Researcher: The target is a tetratricopeptide repeat-containing protein from Microbulbifer.

Target sequence: MTNPIIARLRAQLDQGRDSPLLRFGLGSALFNEKAYGEAAEHLQLCVEQMPDHSAAWKLLGRSQLALGDYDRARKAFTSGLEVARMKGDKQVEREIEVFLRKADKLAGN

Starting minibinder: MLSREEIIRLLYLIVREVTDDDEEARELAEQIYEVYAGFEEELDEEEVEELLEFAEVVAKAYYQ

Predicted starting complex, target first:
Amino acid sequence: MTNPIIARLRAQLDQGRDSPLLRFGLGSALFNEKAYGEAAEHLQLCVEQMPDHSAAWKLLGRSQLALGDYDRARKAFTSGLEVARMKGDKQVEREIEVFLRKADKLAGN
Amino acid sequence: MLSREEIIRLLYLIVREVTDDDEEARELAEQIYEVYAGFEEELDEEEVEELLEFAEVVAKAYYQ
């Protein structure tokens, strides 16, 4: 069964429409469906295309955290934190700090 | 049938539910529309309903 939003965005990728926003939207929809592995794949491409996308780093880290890949999650959260601080995005900065502490706890403890 | 501008206003209102930043909400609403609509010039009622759901998903991912 395929979520119609996900199917539409994949079709646009097949037509050659690839952008950070499309990758973020597809990753967000997949995350909402709890398809964390696929979400992480698209979110990784999103941050490669737009490294200053602090929300995408956050969601990438959240996807990797849900997969139990705590090393990758920590790296994604650390990257997003740096970007959020540079851009002055204090809400995302605070959210990432919480997730980073959670990732550290799960990874070691 | 809703126009592009009317649809973007609905998307803006959805984004404003999770952020008070008016300019950022306007920009994200326009971006959400462009990603969903792709090459299409008009959206039917079912597509608008899907787009509104997509906007809620994206806005929550962006701000939560």

Modeller: Every structure and binding outcome here is computed rather than measured.

Researcher: What does Glu50→Asp/Val57→Ile do in the binder's third helix?

Modeller: Glu50 grazes target Pro4 and Ile5, and Val57 rests on target Ser28 and Asn32. Predicted affinity rises, so both edits carry forward. Asp50 settles against Pro4, Ile57 keeps valine's partners, and binder Tyr36 and Ala37 gain contacts with target Ile5 and Arg8. The fit may be snugger, though neither edit can take sole credit.

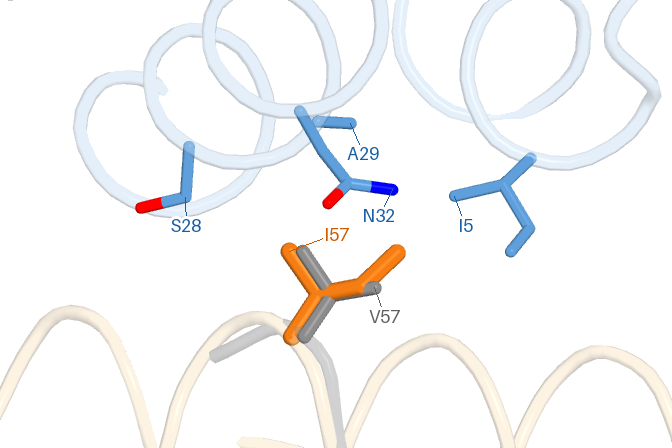
Val57→Ile near target Ser28, Ala29 and Asn32, with the old side chain gray, the new one orange and target residues blue. Throughout, dashed lines are the polar contacts of just the one model drawn; a bond that most other predictions lack is treated as absent in the text.

Researcher: And Tyr36→Asp/Ala61→Trp?

Modeller: Tyr36, in the second helix, lies against target Ile5 and Arg8, with backbone hydrogen bonds to Arg8 and Gln12. Ala61, in the third, meets target Phe24. This mutant is a far poorer predicted binder. It has no reliable placement, so the lost ring and the added bulk are only suspects.

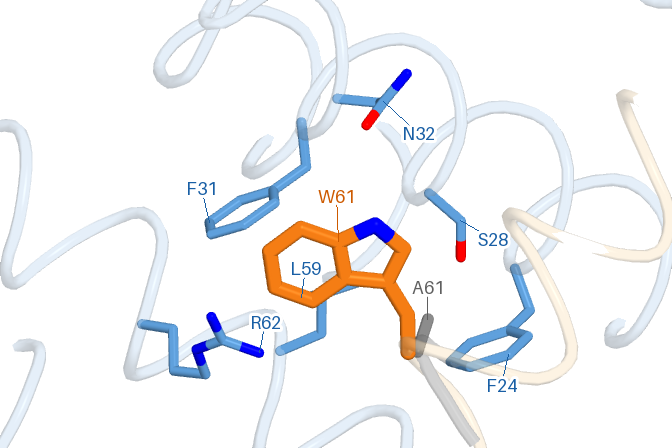
Ala61→Trp overlaid on the earlier pose, near target Phe24, Ser28 and Leu59.

Researcher: What about Phe39→Leu/Ala61→Glu?

Modeller: Loop residue Phe39 leans on target Gln15 and Arg17, and Ala61 on Phe24. Predicted affinity hardly moves. Glu61 adds target Ser28, Leu59 and a salt bridge to Arg62, but Leu39 only skims Arg17 and binder Ala37 loses its bond to Arg8. Gains and losses may cancel.

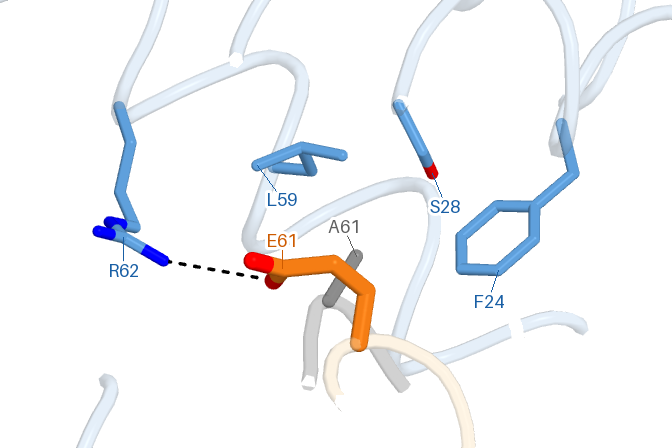
Ala61→Glu with target Phe24, Ser28, Leu59 and Arg62.

Researcher: How does Tyr62→Lys/Gln64→Tyr fare at the binder's C-terminus?

Modeller: Tyr62 sits against target Phe24, His53 and Ala55, while Gln64 brushes Lys58, Arg62 and Glu95. The modelled interaction gets weaker. Lys62 loses His53, and Tyr64 makes a backbone hydrogen bond to Lys58. Positive charge near that target lysine could be unwelcome, but either edit may be responsible.

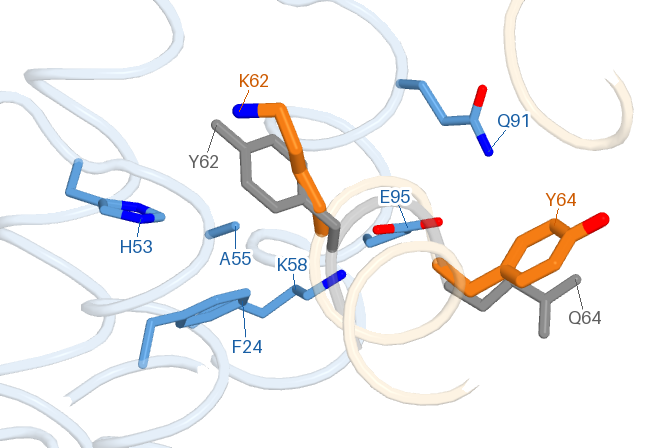
Tyr62→Lys/Gln64→Tyr near target Phe24, His53, Ala55 and Lys58.

Researcher: What happens with Leu28→Asn/Glu53→Asn?

Modeller: Leu28, in the second helix, lightly meets target Leu21, and Glu53, in the third, rests on target Ile5. Predicted affinity is lower. Asn28 has no lasting contact and Asn53 only grazes Ile5. Short, polar asparagine probably covers these hydrophobic residues poorly.

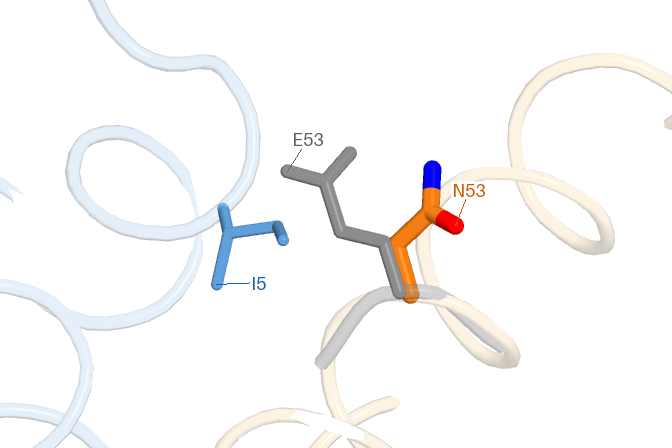
Glu53→Asn beside target Ile5.

Researcher: And Phe39→Gly?

Modeller: That removes the ring lying on target Gln15 and Arg17. Predicted affinity stays about level. Gly39 makes no persistent contact and binder Glu34 loses a backbone bond to Arg17, so the ring appears dispensable.

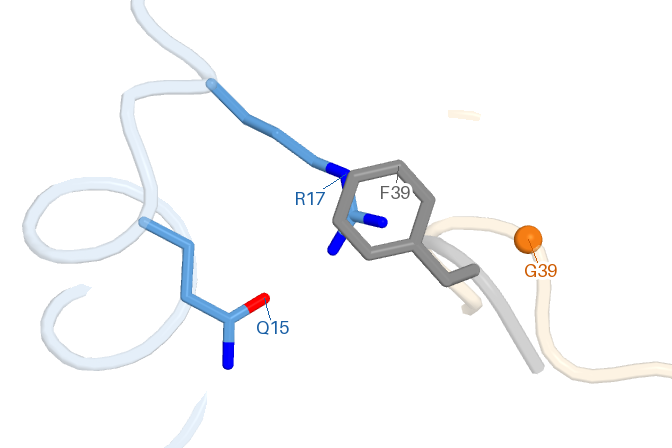
Phe39→Gly beside target Gln15 and Arg17.

Researcher: What does Tyr62→Gln do?

Modeller: It replaces the ring against target Phe24, His53 and Ala55. The edit is predicted to boost binding and joins the best design so far. Gln62 touches those residues only lightly, along with target Lys58 and Val92. The contacts don't explain the gain, though a slimmer, uncharged side chain may be easier to accommodate.

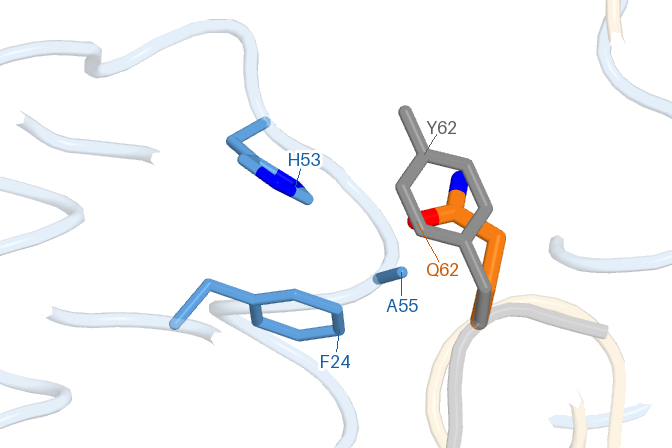
Tyr62→Gln with target Phe24, His53 and Ala55.

Researcher: How about Leu43→Ala/Gln64→Trp?

Modeller: Loop residue Leu43 brushes target Arg8, and Gln64 skims Lys58, Arg62, Glu95 and Phe99. Predicted affinity falls sharply. Neither replacement holds a contact, and the salt bridge from binder Glu47 to Arg8 disappears, as does Glu34's bond to Arg17. The disruption seems to spread beyond the edited sites.

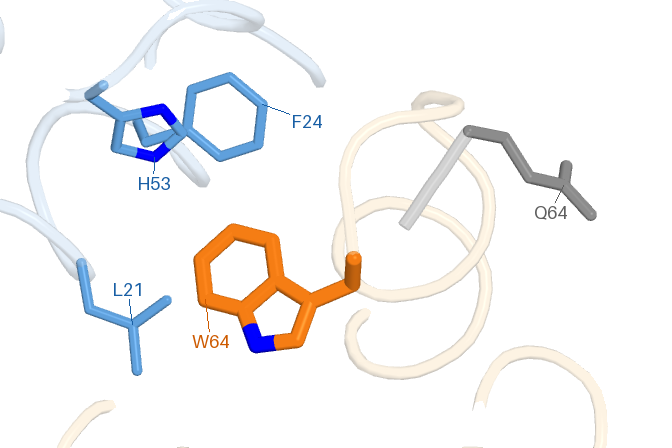
Gln64→Trp near target Leu21, Phe24 and His53, with the old binder overlaid on the new pose.

Researcher: And Ala61→Gln?

Modeller: Ala61 touches target Phe24 and bonds through its backbone to Lys58. The modelled interaction is essentially unchanged. Gln61 keeps Phe24, reaches Ser28 and Leu59, and hydrogen-bonds to target Arg62. As with glutamate, there is room, but burying a polar group may cost what the contacts return.

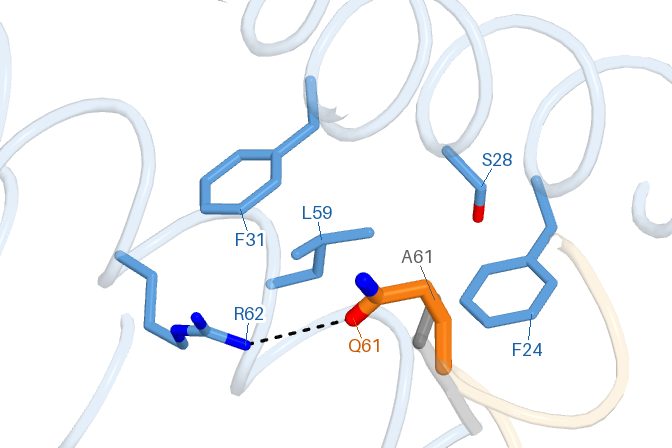
Ala61→Gln with target Phe24, Ser28, Leu59 and Arg62.

Researcher: What comes of Glu40→Leu/Phe54→Tyr?

Modeller: Glu40, in the loop, grazes target Arg8. Phe54, in the third helix, nestles against target Ile5, Leu9 and Gly25. The modelled interaction gets much weaker. Neither new residue keeps a stable contact, and binder Tyr36 leaves Ile5. That nonpolar patch plausibly cannot accept a hydroxyl, although losing the acid near Arg8 may also matter.

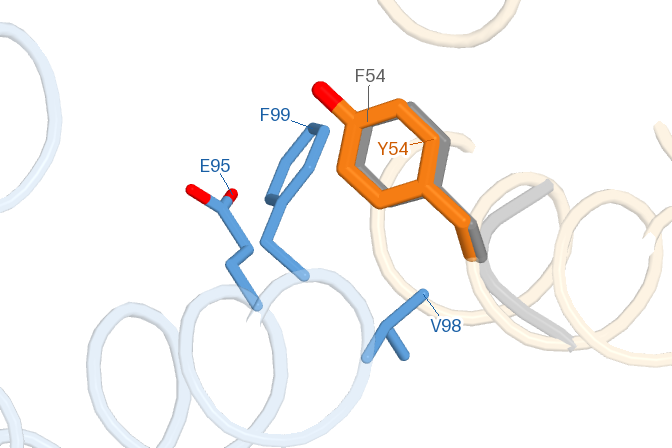
Phe54→Tyr near target Glu95, Val98 and Phe99, with the old binder overlaid on the new pose.

Researcher: What about Glu53→Lys?

Modeller: Glu53 rests on target Ile5. Reversing its charge leaves predicted affinity much the same. Lys53 still brushes Ile5, suggesting that charge matters little here.

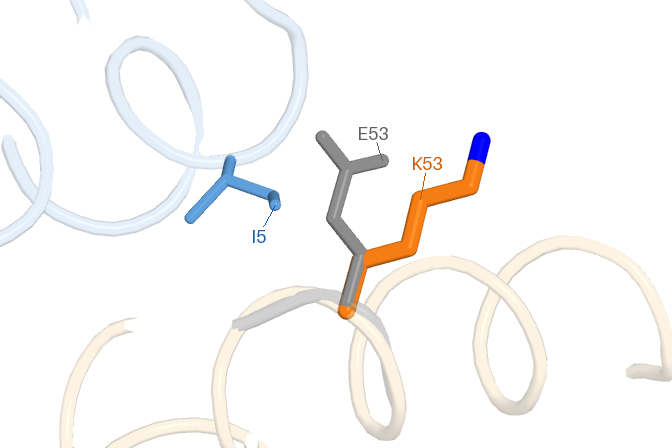
Glu53→Lys beside target Ile5.

Researcher: And Phe39→Trp/Glu53→Phe?

Modeller: Phe39 lies on target Arg17, and Glu53 on Ile5. This is neither a better nor a poorer predicted binder. Both contacts persist, and Trp39 adds a hydrogen bond to target Gln15. These sites may be too peripheral for larger rings to help.

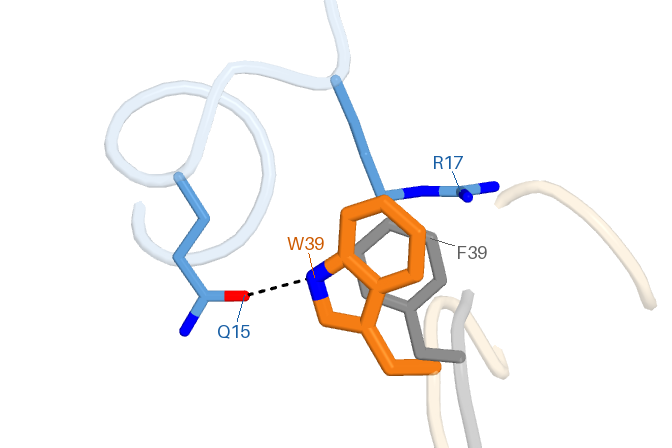
Phe39→Trp with target Gln15 and Arg17.

Researcher: How does Leu43→Tyr/Gln64→Gly compare?

Modeller: Leu43 grazes target Arg8, and Gln64 the patch around Lys58 and Glu95. The pair is predicted to diminish binding. Tyr43 still only brushes Arg8, and Gly64 retains just a light touch on Glu95. Losing glutamine's reach may hurt, but the edits can't be separated.

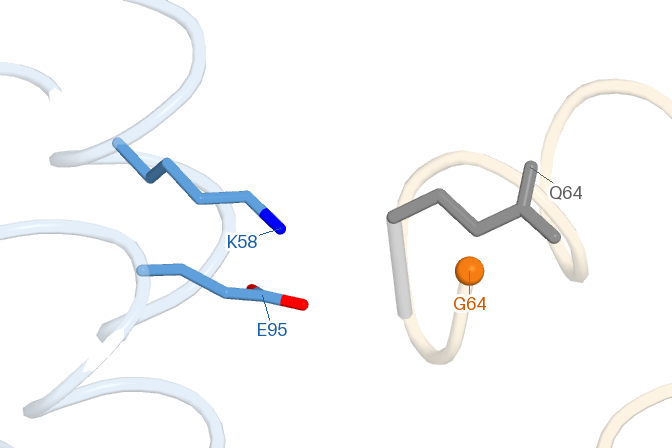
Gln64→Gly near target Lys58 and Glu95.

Researcher: What does Gly38→Tyr do?

Modeller: Gly38 begins the loop after the second helix, just touching target Gln12 and Arg17. Predicted affinity is far lower. Tyr38 lies against Arg17 and binder Asp50 gains a salt bridge to Arg8, but binder Gln31, Glu34 and Tyr36 lose contacts with target Leu21, Arg17 and Ile5, respectively. The turn probably needs glycine's small size or flexibility.

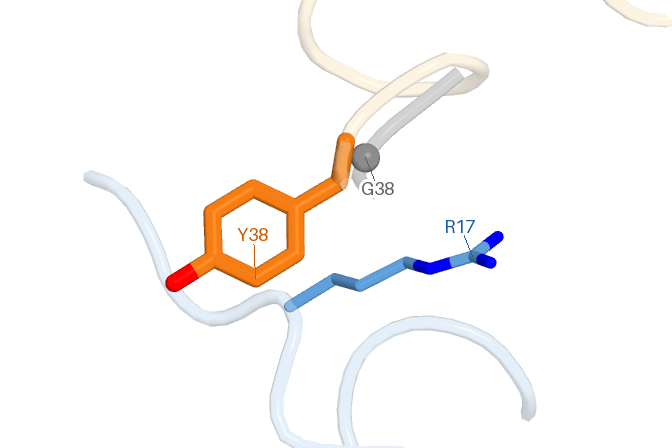
Gly38→Tyr beside target Arg17, with the old binder overlaid on the new pose.

Researcher: And Tyr36→Phe/Tyr63→Phe?

Modeller: Tyr36 contacts target Ile5, Arg8 and Gln12, and Tyr63, in the third helix, bonds through its backbone to target Gln91. Predicted affinity holds roughly steady. The backbone bonds survive, Phe36 stays on Arg8 while leaving Ile5, and Phe63 leans on Gln91. Neither hydroxyl looks essential.

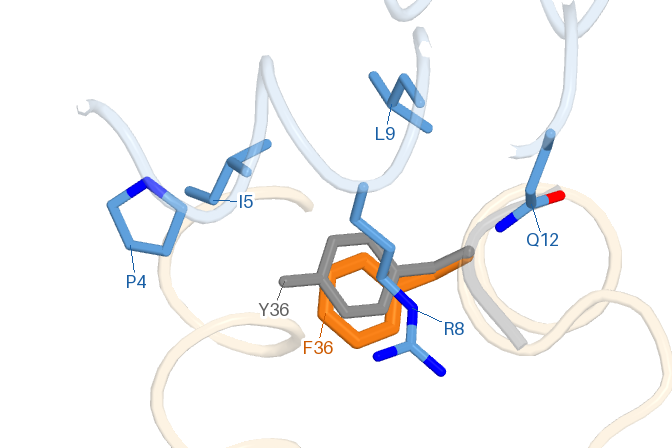
Tyr36→Phe near target Ile5, Arg8 and Gln12.

Researcher: What about Glu30→Phe/Phe39→Gly?

Modeller: Glu30, in the second helix, has no regular target partner, and Phe39 rests on target Arg17. The modelled interaction gets stronger, and both edits are kept. Phe30 also stays off the target and Gly39 skims Arg17, whose backbone hydrogen bond passes from binder Glu34 to Gly38. The loop may settle better. Gly39 alone made no difference in an earlier design, so Phe30 or the combination may matter, but the contacts leave this open.

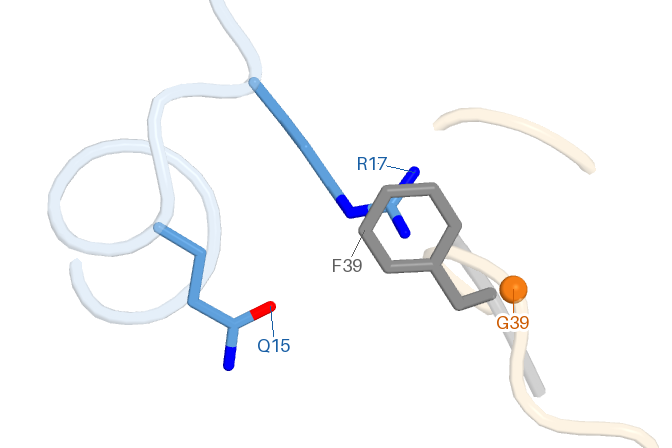
Phe39→Gly near target Gln15 and Arg17.

Researcher: How does Gly39→Asn/Glu47→Lys fare?

Modeller: Gly39 brushes target Arg17, and Glu47, in the third helix, forms a salt bridge with target Arg8. Predicted affinity falls steeply. Lys47 puts positive charge beside Arg8, Asn39 has no lasting contact, and binder Gly38 loses its bond to Arg17. Repulsion is a likely cause, though the loop edit may contribute.

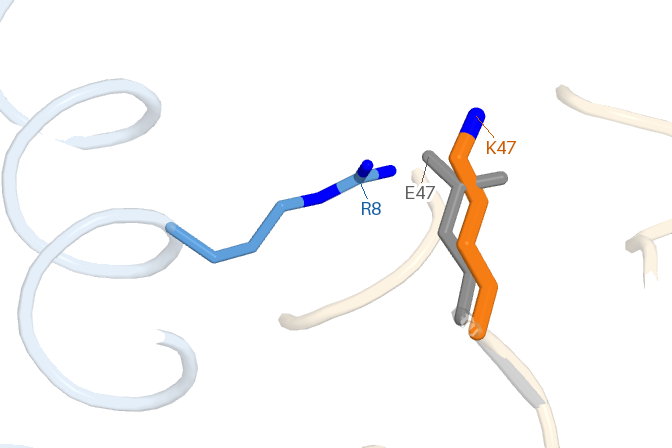
Glu47→Lys beside target Arg8.

Researcher: And Ile32→Arg?

Modeller: Ile32, in the second helix, lightly touches target Leu21. The mutant is a much poorer predicted binder. Arg32 finds no stable partner and the binder shifts, with its Leu28, Gly38 and Asp50 losing target Leu21, Arg17 and Pro4, respectively. Isoleucine probably supports hydrophobic packing that a long, charged side chain upsets.

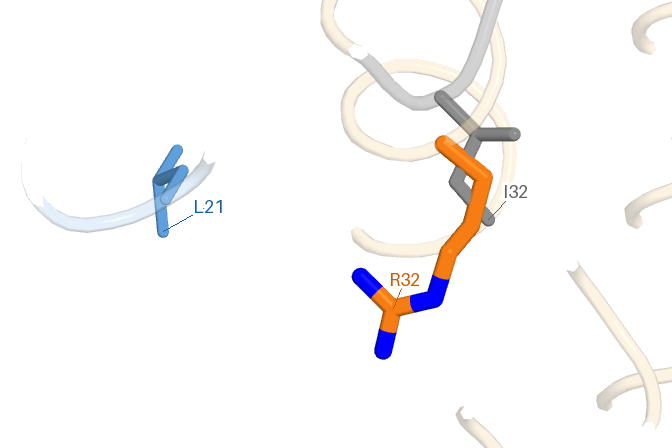
Ile32→Arg beside target Leu21.

Researcher: Which design comes out best overall?

Modeller: The one carrying Glu30→Phe/Phe39→Gly/Glu50→Asp/Val57→Ile/Tyr62→Gln. Its predicted affinity is far higher than the starting design's, and its interface is modelled with confidence.

Final sequence: MLSREEIIRLLYLIVREVTDDDEEARELAFQIYEVYAGGEEELDEEEVEDLLEFAEIVAKAQYQ

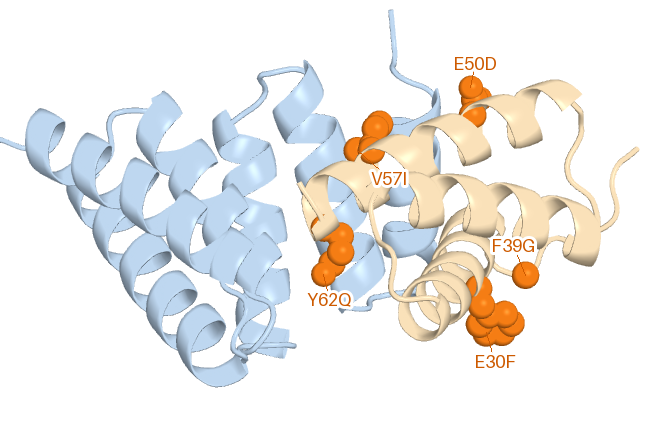
The final complex, with the target pale blue, the binder pale orange and side chains that differ from the start as orange spheres.

Researcher: What does this target want from a binder?

Modeller: The predictions favor nonpolar cover for its helices: binder Phe54 on target Ile5, Leu9 and Gly25, Ile57 on Ser28 and Ala29, Val58 and Ala61 on Phe24, and Leu28, Ile32 and Val35 around Leu21. Target Arg8 is best served by an acid at binder position 47 and an aromatic residue at 36, whose backbone also bonds to target Gln12.

Elsewhere in the binder, they favor glycine at 38 beside target Arg17, and glutamine over tyrosine at 62. Positions 39, 53 and 61 tolerate several side chains, though extra contacts there bring no clear gain. They disfavor bulk at 38 and arginine at 32. On the less certain evidence of paired edits, they also argue against lysine at 47, tyrosine at 54, aspartate at 36, tryptophan at 61, asparagine at 28 or 53, and replacing Leu43 or Gln64.